# A minibinder for a Lar-family restriction alleviation protein

## The target surface under the binder

The binder covers one face of the Lar-family restriction alleviation protein from Clostridium. At its centre is a target helix that presents the nonpolar side chains of Ile4, Ile7, Ile10 and Ala11, with charged Glu5 and Lys8 among them and Ser12 near the end. Around the helix lie loop residues: Arg56, Val57 and Arg58 on one stretch, then Asn60, Glu62, Ile63 and Lys64. The surface is therefore greasy in the middle and charged at the rim.

The target sequence is: MIWIECIKSIASTGKAGKCPYCGNINTDYAHVKVDNENGYLDVWCNECKKMGHISRVRINKEIKNVINLDEVHKVIPKYEITY

The binder is a 64-residue minibinder. Its helix 1 and its strands 3 and 4 face the target.

The starting design is: NMSFDEIFDKALELAEEALEEKATYYIKSDEGEARVEYKNGKVTLYFYNKKNKEIEILFYFFSQ

Predicted starting complex, target first:
Amino acid sequence: MIWIECIKSIASTGKAGKCPYCGNINTDYAHVKVDNENGYLDVWCNECKKMGHISRVRINKEIKNVINLDEVHKVIPKYEITY
Amino acid sequence: NMSFDEIFDKALELAEEALEEKATYYIKSDEGEARVEYKNGKVTLYFYNKKNKEIEILFYFFSQ
């Protein structure tokens, strides 16, 4: 999984860090809440317009950048999903 | 004593072993914890960052 360092950065610092393709820090992420404890994580680079998708992420009340499913279209860009 | 970044890296290494051995592994230190759990052909990684309690991530590896 090419996005693994971004995931690690989010877990350790709360920031997605460098894009795995271009190295640019113009990256962002969102946790999407599906139910009370579960969701997924999207992480993307605005320079490359590429995105990683991590299914089945646990969502607790301490996690930052959590949005609801009905907010996805406003927050998460439709970039190319890569692996 | 392992840092959270070291816990993360070690858990990724153990994920491959958990798939092969069909086993669960635990990592514990002052900075955090991880559990690498095998169940029904799937490995799940659980992370807890003791230094930054505002951030807790759970995610999955899959094997077939």

Structures and outcomes here are all computed, not measured: each effect is read from a structure prediction model's view of the interface, and no experiment has confirmed any of them. Each trial is compared with the working design, meaning the best design up to that point.

## Helix 1 and strand 4

Trial 1 makes two edits to the starting design, p.Asp9Pro in helix 1 and p.Glu56Gln in strand 4. Together they are predicted to be severely harmful, and the starting design remains the working design. Asp9 forms a salt bridge with target Lys8, though it also sits near the like charge of Glu5. Glu56 lies close to target Glu62, another like charge. With both edits the model finds no reliable placement. Proline fits poorly inside a helix and carries no charge for Lys8, so it is the likelier culprit, but the pair does not prove it.

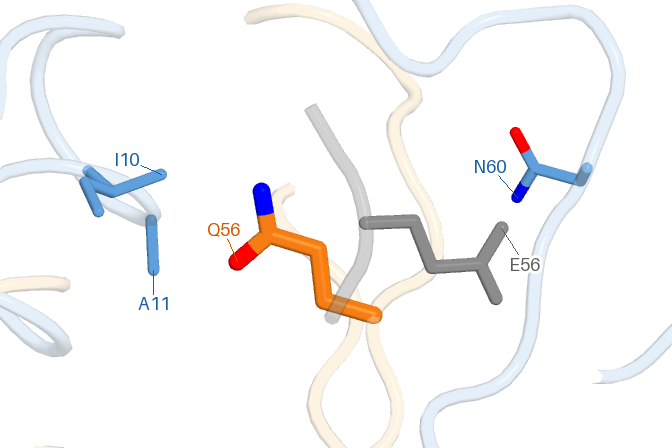
Close-up of p.Glu56Gln, laid onto the earlier design's pose near target Ile10, Ala11 and Asn60, with the old side chain gray, the new one orange and target residues blue. Throughout, dashed lines are the polar contacts of just the one model drawn; the text follows the consensus of the predictions, so the two can differ.

Trial 2 combines p.Phe59His in strand 4 with p.Phe62Asn in the loop after it. The double variant ranks far worse, and the working design is unchanged. Phe59 only grazes target Arg56 and Val57, and Phe62 has no lasting contact with the target. Both edits replace a nonpolar ring with something more polar, yet such sparse contacts do not explain so large a predicted loss.

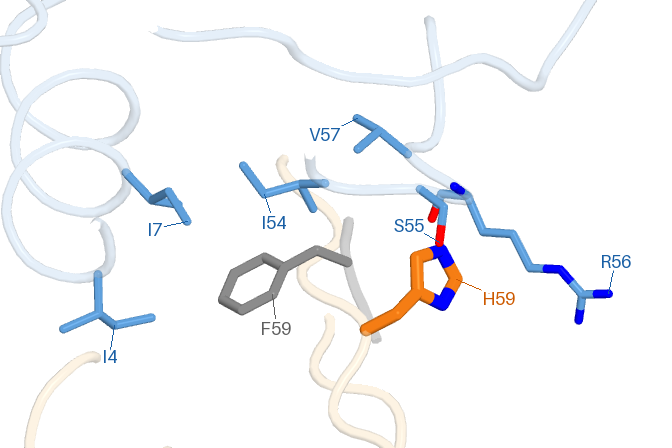
Close-up of p.Phe59His, laid onto the earlier design's pose near target Ile4, Ile7, Ile54, Ser55, Arg56 and Val57.

Trial 3 pairs p.Asp5Met in helix 1 with p.Lys53Asp in strand 4. By the model, this version is much less likely to bind, so it is not carried forward. Asp5 rests against target Lys8, its opposite in charge, and Lys53 lightly touches target Glu62, again an opposite. Methionine gives up the first charge, and aspartate reverses the second. Poorer charge matching is a reasonable inference, with no way to divide the blame.

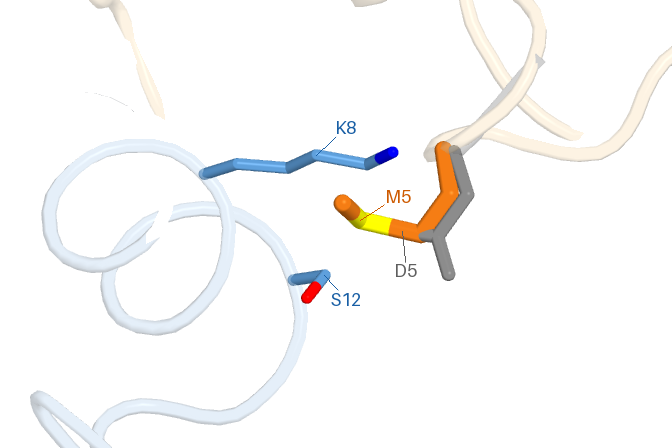
Close-up of p.Asp5Met, laid onto the earlier design's pose near target Lys8 and Ser12.

Trial 4 edits strand 4 twice, p.Glu54Asn and p.Ile57Gly. The outcome is predicted to be strongly damaging, and the working design stays. Glu54 lies against target Lys64, while Ile57 makes no steady contact with the target. Glycine removes a whole side chain and is a flexible residue to place in a strand, which may unsettle the binder itself. The contacts alone do not say which edit matters.

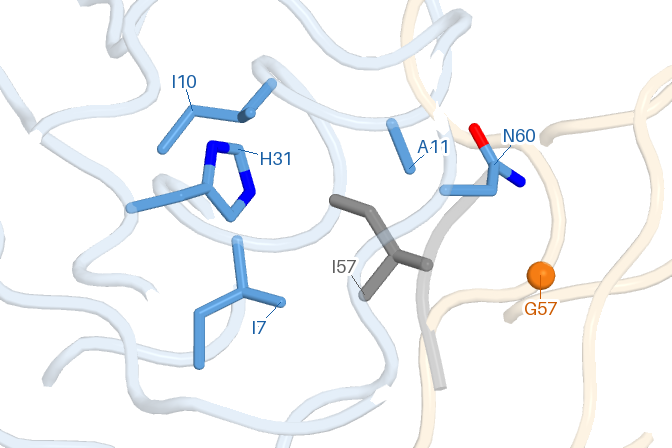
Close-up of p.Ile57Gly, laid onto the earlier design's pose near target Ile7, Ile10, Ala11, His31 and Asn60.

## Strand 4 beside Lys64 and Val57

Trial 5 brings p.Glu54Asn back, now with p.Leu58Phe, also in strand 4. Predicted binding is stronger, and both edits enter the working design. Asn54 still lies against target Lys64, as Glu54 did, and Phe58 grazes target Val57 much as Leu58 did. The listed contacts hardly change, so they do not account for the gain. The result does suggest that Asn54 was not the main problem in trial 4, which puts more suspicion on Gly57.

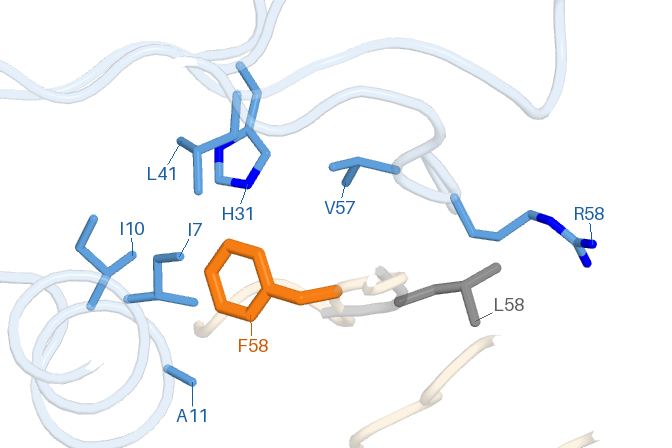
Close-up of p.Leu58Phe near target Ile7, Ile10, Ala11, His31, Leu41, Val57 and Arg58.

Trial 6 makes p.Asn40Asp, in a loop, and p.Glu56Leu, in strand 4. The pair is predicted to be harmless but no improvement, so neither edit is kept. Residue 40 has no steady contact with the target before or after. At position 56, glutamate only grazes target Ile63, whereas leucine sits firmly against target Ala11. The binder shifts, however, and Ile55 loses its own contact with Ala11. One nonpolar contact seems to replace another, which fits an even result.

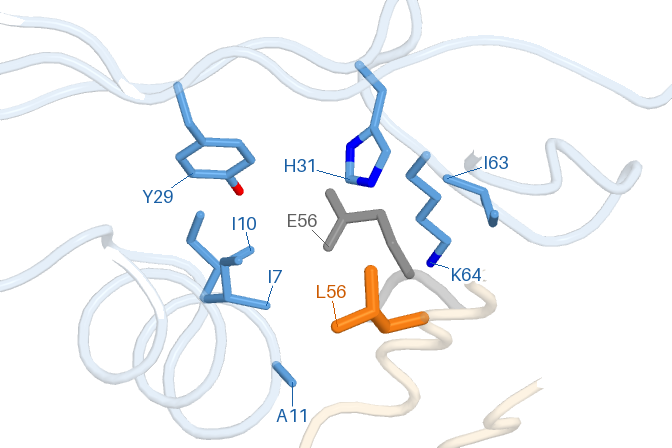
Close-up of p.Glu56Leu near target Ile7, Ile10, Ala11, Tyr29, His31, Ile63 and Lys64.

Trial 7 joins p.Tyr25Phe in strand 1 to p.Ile57Gly in strand 4. The variant ranks worse, and the working design is unchanged. Tyr25 does not steadily touch the target, and Ile57 merely brushes target Val57. After the edits, neither residue has a dependable position in the model. The loss of the isoleucine side chain is again a plausible cause, though Phe25 cannot be excluded.

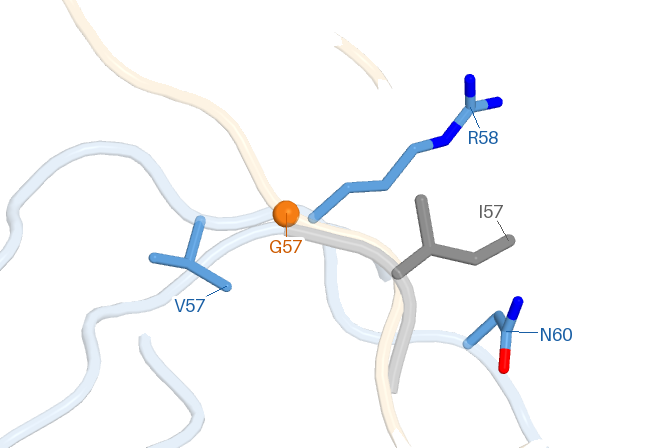
Close-up of p.Ile57Gly near target Val57, Arg58 and Asn60.

## Phe4, its helix and the facing strands

Trial 8 changes p.Phe4Trp in helix 1 and p.Phe59Leu in strand 4. Together they are predicted to be highly damaging, and the working design stays in place. Phe4 nestles against target Ala11 and Ser12, two small residues. Phe59 skims target Ile54, Ser55, Arg56 and Val57. Tryptophan is bulkier than phenylalanine and may not fit where Phe4 does, but the leucine edit could also contribute.

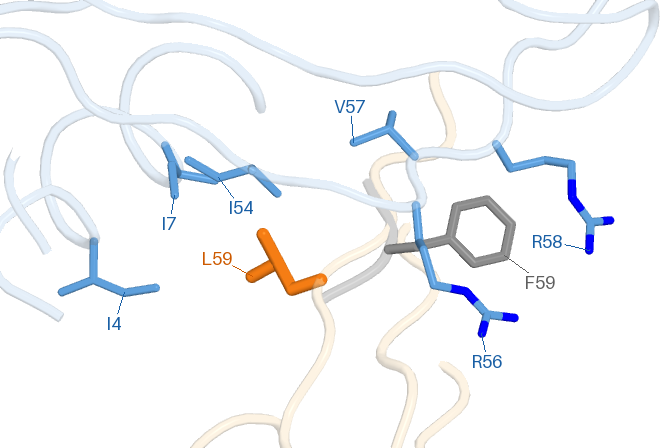
Close-up of p.Phe59Leu, laid onto the earlier design's pose near target Ile4, Ile7, Ile54, Arg56, Val57 and Arg58.

Trial 9 sets p.Asn40Asp in its loop alongside p.Tyr48Arg in strand 3. The model sees no real difference, so the pair is tolerated but not adopted. Position 40 remains away from the target. Tyr48 has a marginal contact with target Glu62, and Arg48 shows no steady contact at all. Arginine could in principle pair with the negative Glu62, but no such salt bridge appears in this pose.

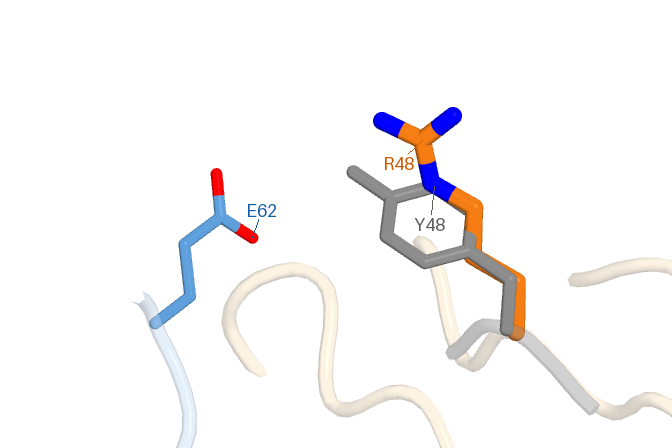
Close-up of p.Tyr48Arg near target Glu62.

Trial 10 tests p.Phe4Tyr in helix 1 with p.Tyr46Phe in strand 3. This combination is far less likely to bind, by the model, and goes no further. Phe4 holds its place against target Ala11 and Ser12, and Tyr46 lies against target Arg58. One edit adds a hydroxyl group and the other removes one. The added polar group may suit the Phe4 site poorly, but the trial cannot separate the two.

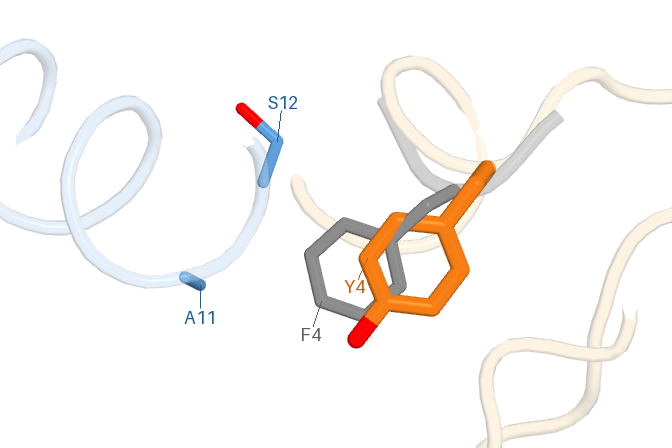
Close-up of p.Phe4Tyr near target Ala11 and Ser12.

Trial 11 couples p.Phe4Leu in helix 1 with p.Glu56Asp in strand 4. It ranks far worse, leaving the working design as it was. Leucine is nonpolar like phenylalanine but has no aromatic ring to set against target Ala11 and Ser12. Aspartate keeps the negative charge of Glu56 on a shorter side chain, near target Ile63. Loss of the ring is the more likely reason, given how little Glu56 touches, but this remains an inference.

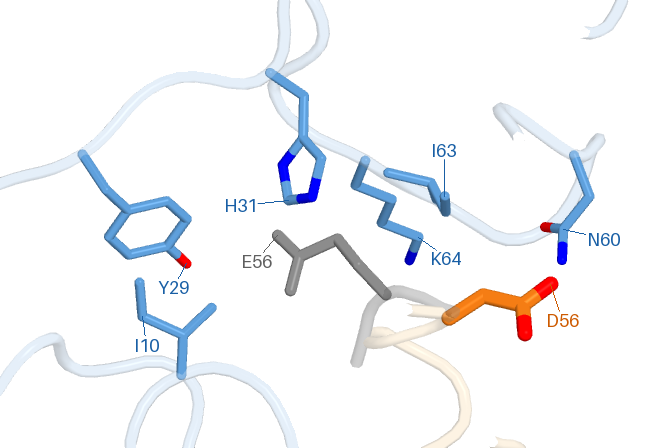
Close-up of p.Glu56Asp, laid onto the earlier design's pose near target Ile10, Tyr29, His31, Asn60, Ile63 and Lys64.

Trial 12 places p.Asp9Lys in helix 1 and p.Asn49Tyr in strand 3. The two are predicted to be severely harmful, and neither is retained. Asp9 forms a salt bridge with target Lys8, so lysine there would set like charges together. The side chain of Asn49 hydrogen-bonds to the backbone of target Ala11 and Ser12, and tyrosine is much larger. Either change could plausibly cost binding in the prediction.

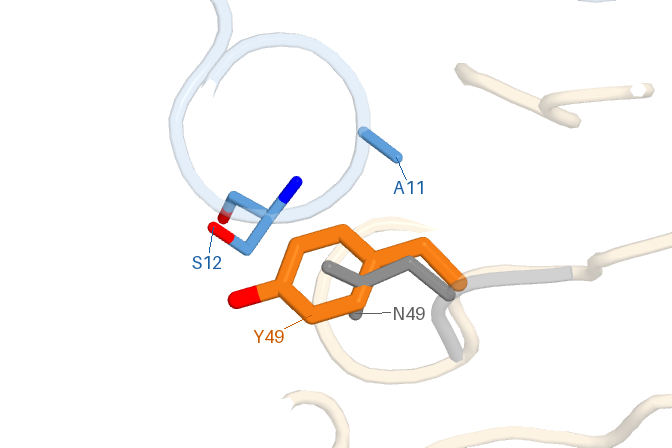
Close-up of p.Asn49Tyr, laid onto the earlier design's pose near target Ala11 and Ser12.

## Strands 3 and 4 around Ala11, Glu62 and Ile63

Trial 13 unites p.Tyr48Arg in strand 3 with p.Glu56Leu in strand 4. The pair is predicted to be advantageous, and both edits join the working design. Arg48 still lacks a steady contact with the target. Leu56 lightly touches target Asn60 and Ile63, where Glu56 touched only Ile63. A nonpolar side chain is a better match for Ile63 than a charged one, but the contacts are slight and the credit belongs to the pair. Each edit was merely neutral beside Asp40.

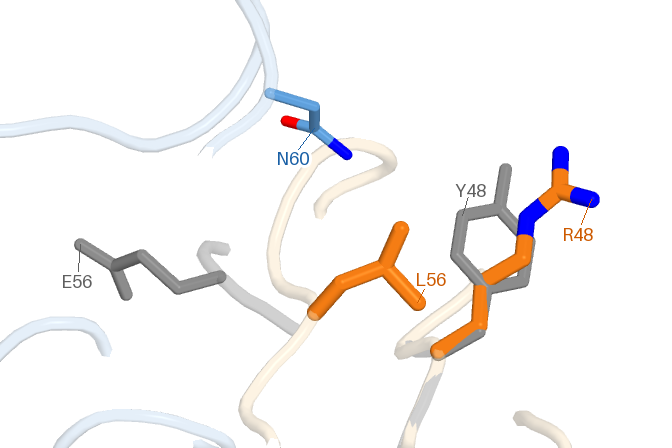
Close-up of p.Glu56Leu and p.Tyr48Arg near target Asn60, with the old binder laid onto the new pose.

Trial 14 introduces p.Lys53Gly and p.Asn54Ile, neighbours in strand 4. Predicted binding is essentially level, so the working design does not change. Residue 53 has no steady contact with the target in either form. Asn54 lies against target Lys64, while Ile54 turns up against target Ala11. The binder moves, and Phe58 gains a contact with target Ile7. More nonpolar contact, at the cost of the one with Lys64, brings no predicted advantage.

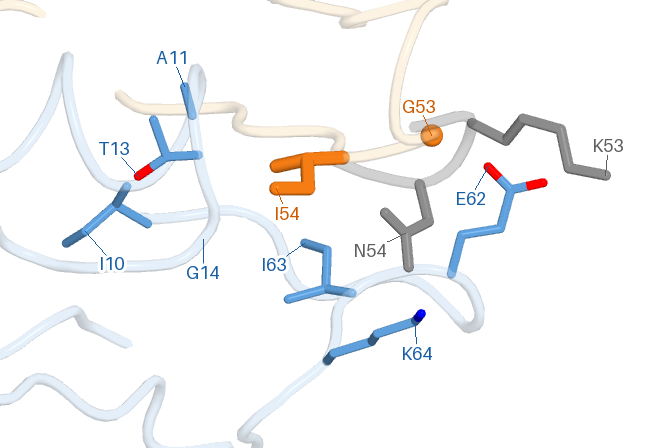
Close-up of p.Asn54Ile and p.Lys53Gly near target Ile10, Ala11, Thr13, Gly14, Glu62, Ile63 and Lys64.

Trial 15 alters p.Asp9Gln in helix 1 and p.Ile55Phe in strand 4. The result is predicted to be harmful, and the working design holds. Gln9 only brushes target Lys8, and the salt bridge is gone because glutamine has no charge. Ile55 sits against target Ala11, whereas Phe55 lies against target Glu62, a poor partner for a nonpolar ring. Both changes look unfavorable, and their shares are unknown.

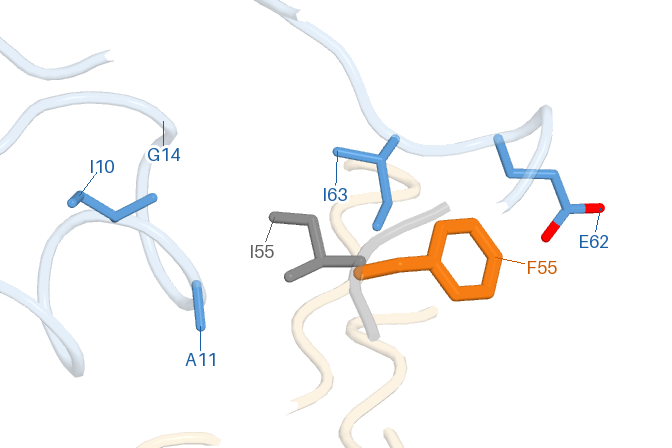
Close-up of p.Ile55Phe near target Ile10, Ala11, Gly14, Glu62 and Ile63.

Trial 16 edits two adjacent strand 4 residues, p.Ile55Val and p.Leu56Met. The variant ranks better and becomes the working design. Partners change at both positions. Ile55 touches target Ala11, but Val55 sits against target Glu62 and Ile63. Leu56 barely reaches Asn60 and Ile63, but Met56 settles against target Ile7, Ile10 and Ala11. Elsewhere, Arg48 now forms a salt bridge with target Glu62, and the backbone of Asn52 hydrogen-bonds to target Lys64. Methionine's nonpolar side chain suits the greasy helix face, a likely part of the predicted gain.

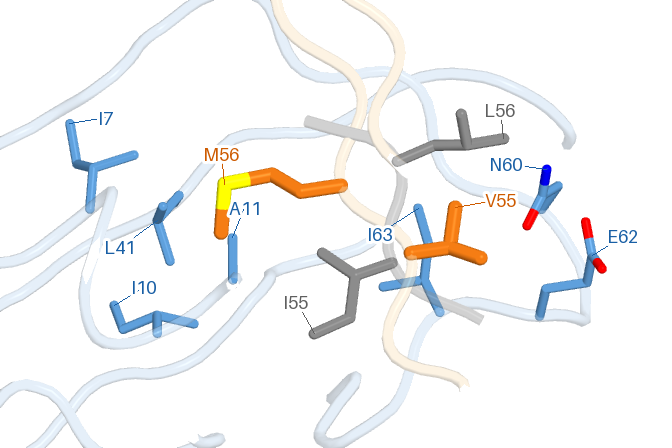
Close-up of p.Leu56Met and p.Ile55Val near target Ile7, Ile10, Ala11, Leu41, Asn60, Glu62 and Ile63.

## Strand 4 beside Arg56 and Arg58

Trial 17 applies p.Lys53Gly and p.Phe59Arg, both in strand 4. By the model this version is more likely to bind, and both edits are carried forward. Lys53 gives up only faint contacts with target Glu62 and Lys64. At position 59 the backbone hydrogen bond with target Arg56 survives, but Phe59 touches both Arg56 and Arg58, while Arg59 touches only Arg56. Arginine beside arginine places like charges together, so the contacts do not explain the improvement.

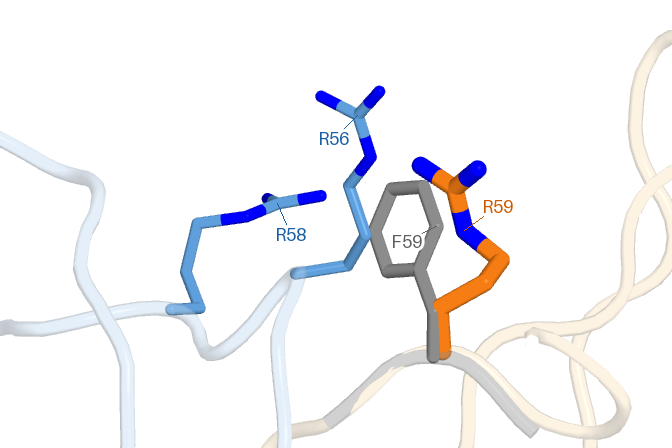
Close-up of p.Phe59Arg near target Arg56 and Arg58.

Trial 18 puts p.Asn40Asp in the loop and p.Arg59Phe in strand 4, the latter restoring the earlier residue. Predicted binding is weaker, and the working design keeps Asn40 and Arg59. Phe59 regains its contact with target Arg58 and keeps the backbone hydrogen bond with Arg56, while binder Lys42 comes near the like charge of Arg56. Asp40 touches nothing on the target and was harmless in two earlier pairs, so the return to phenylalanine is the likelier cause.

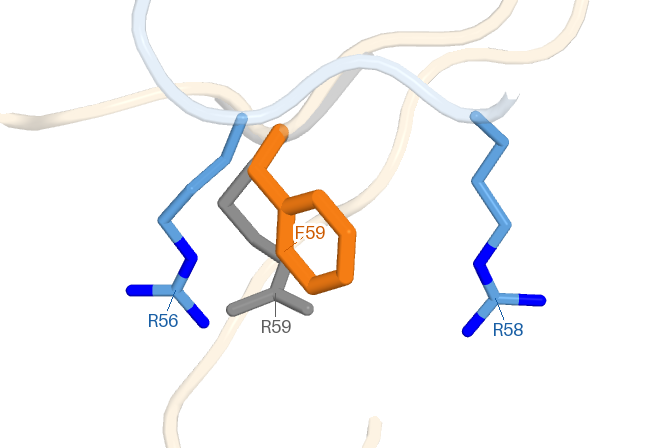
Close-up of p.Arg59Phe near target Arg56 and Arg58.

Trial 19 repeats p.Arg59Phe, this time with p.Ile57Gly two residues earlier in strand 4. The pair is predicted to be extremely damaging and is not carried forward. Gly57 keeps the backbone hydrogen bond with target Arg58 but has no side chain to lie against it. The backbone hydrogen bond from Asn52 to target Lys64 is also lost. Since Phe59 came with a smaller loss in trial 18, Gly57 probably adds harm of its own.

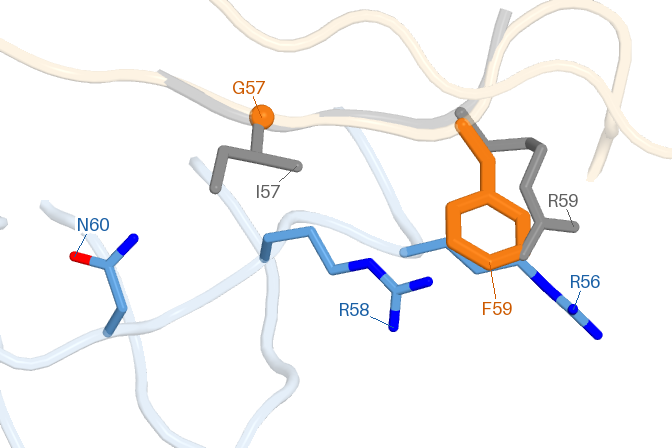
Close-up of p.Arg59Phe and p.Ile57Gly near target Arg56, Arg58 and Asn60.

## The complete binder

The overall best is the design from trial 17. It differs from the start by p.Tyr48Arg, p.Lys53Gly, p.Glu54Asn, p.Ile55Val, p.Glu56Met, p.Leu58Phe and p.Phe59Arg, and it ranks far better, with a confidently predicted interface.

The final design is: NMSFDEIFDKALELAEEALEEKATYYIKSDEGEARVEYKNGKVTLYFRNKKNGNVMIFRYFFSQ

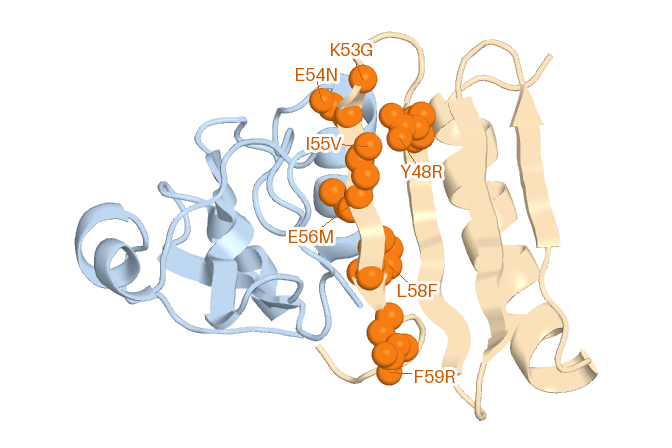
The whole final complex, with the target pale blue, the binder pale orange and the side chains that differ from the start shown as orange spheres.

## What this target wants from a binder

On helix 1, the predictions favor phenylalanine at position 4, against target Ala11 and Ser12. Tryptophan, tyrosine and leucine all appear in heavily losing pairs, though never alone. Phe8 and Leu12, never varied, add nonpolar contact with the target helix, including Ile4. Negative charge is favored at positions 5 and 9, facing Lys8. Proline, lysine and glutamine at position 9 all sit in losing pairs.

On strand 3, a small polar side chain at position 49 can hydrogen-bond to the target backbone at Ala11 and Ser12; the one larger replacement, tyrosine, fell in a losing pair. Arginine at 48 is tolerated or better, and it can reach Glu62 once the strands are well placed.

Strand 4 calls for the most care. Asparagine at 54 is favored in the final setting, where it hydrogen-bonds to Lys64 and to the backbone of Ile10 and Ala11. Valine at 55 and methionine at 56 did well together, the methionine covering Ile7, Ile10 and Ala11. Polar or charged choices at 56 look less promising, though glutamine and aspartate were tried only beside risky partners. Position 57 should keep a real side chain, since glycine is in a losing pair every time. Phenylalanine at 58 is compatible with the best designs and touches Ile7 and Val57. Arginine at 59 is favored over phenylalanine, for reasons the contacts leave open.

Away from the contacts, position 40 accepts aspartate without evident benefit, and position 53 accepts glycine, while aspartate there fell in a losing pair. In short, the predictions favor nonpolar side chains over the middle of the target helix, opposite charges for Lys8 and Glu62, and an intact strand 4 along Arg56 and Arg58.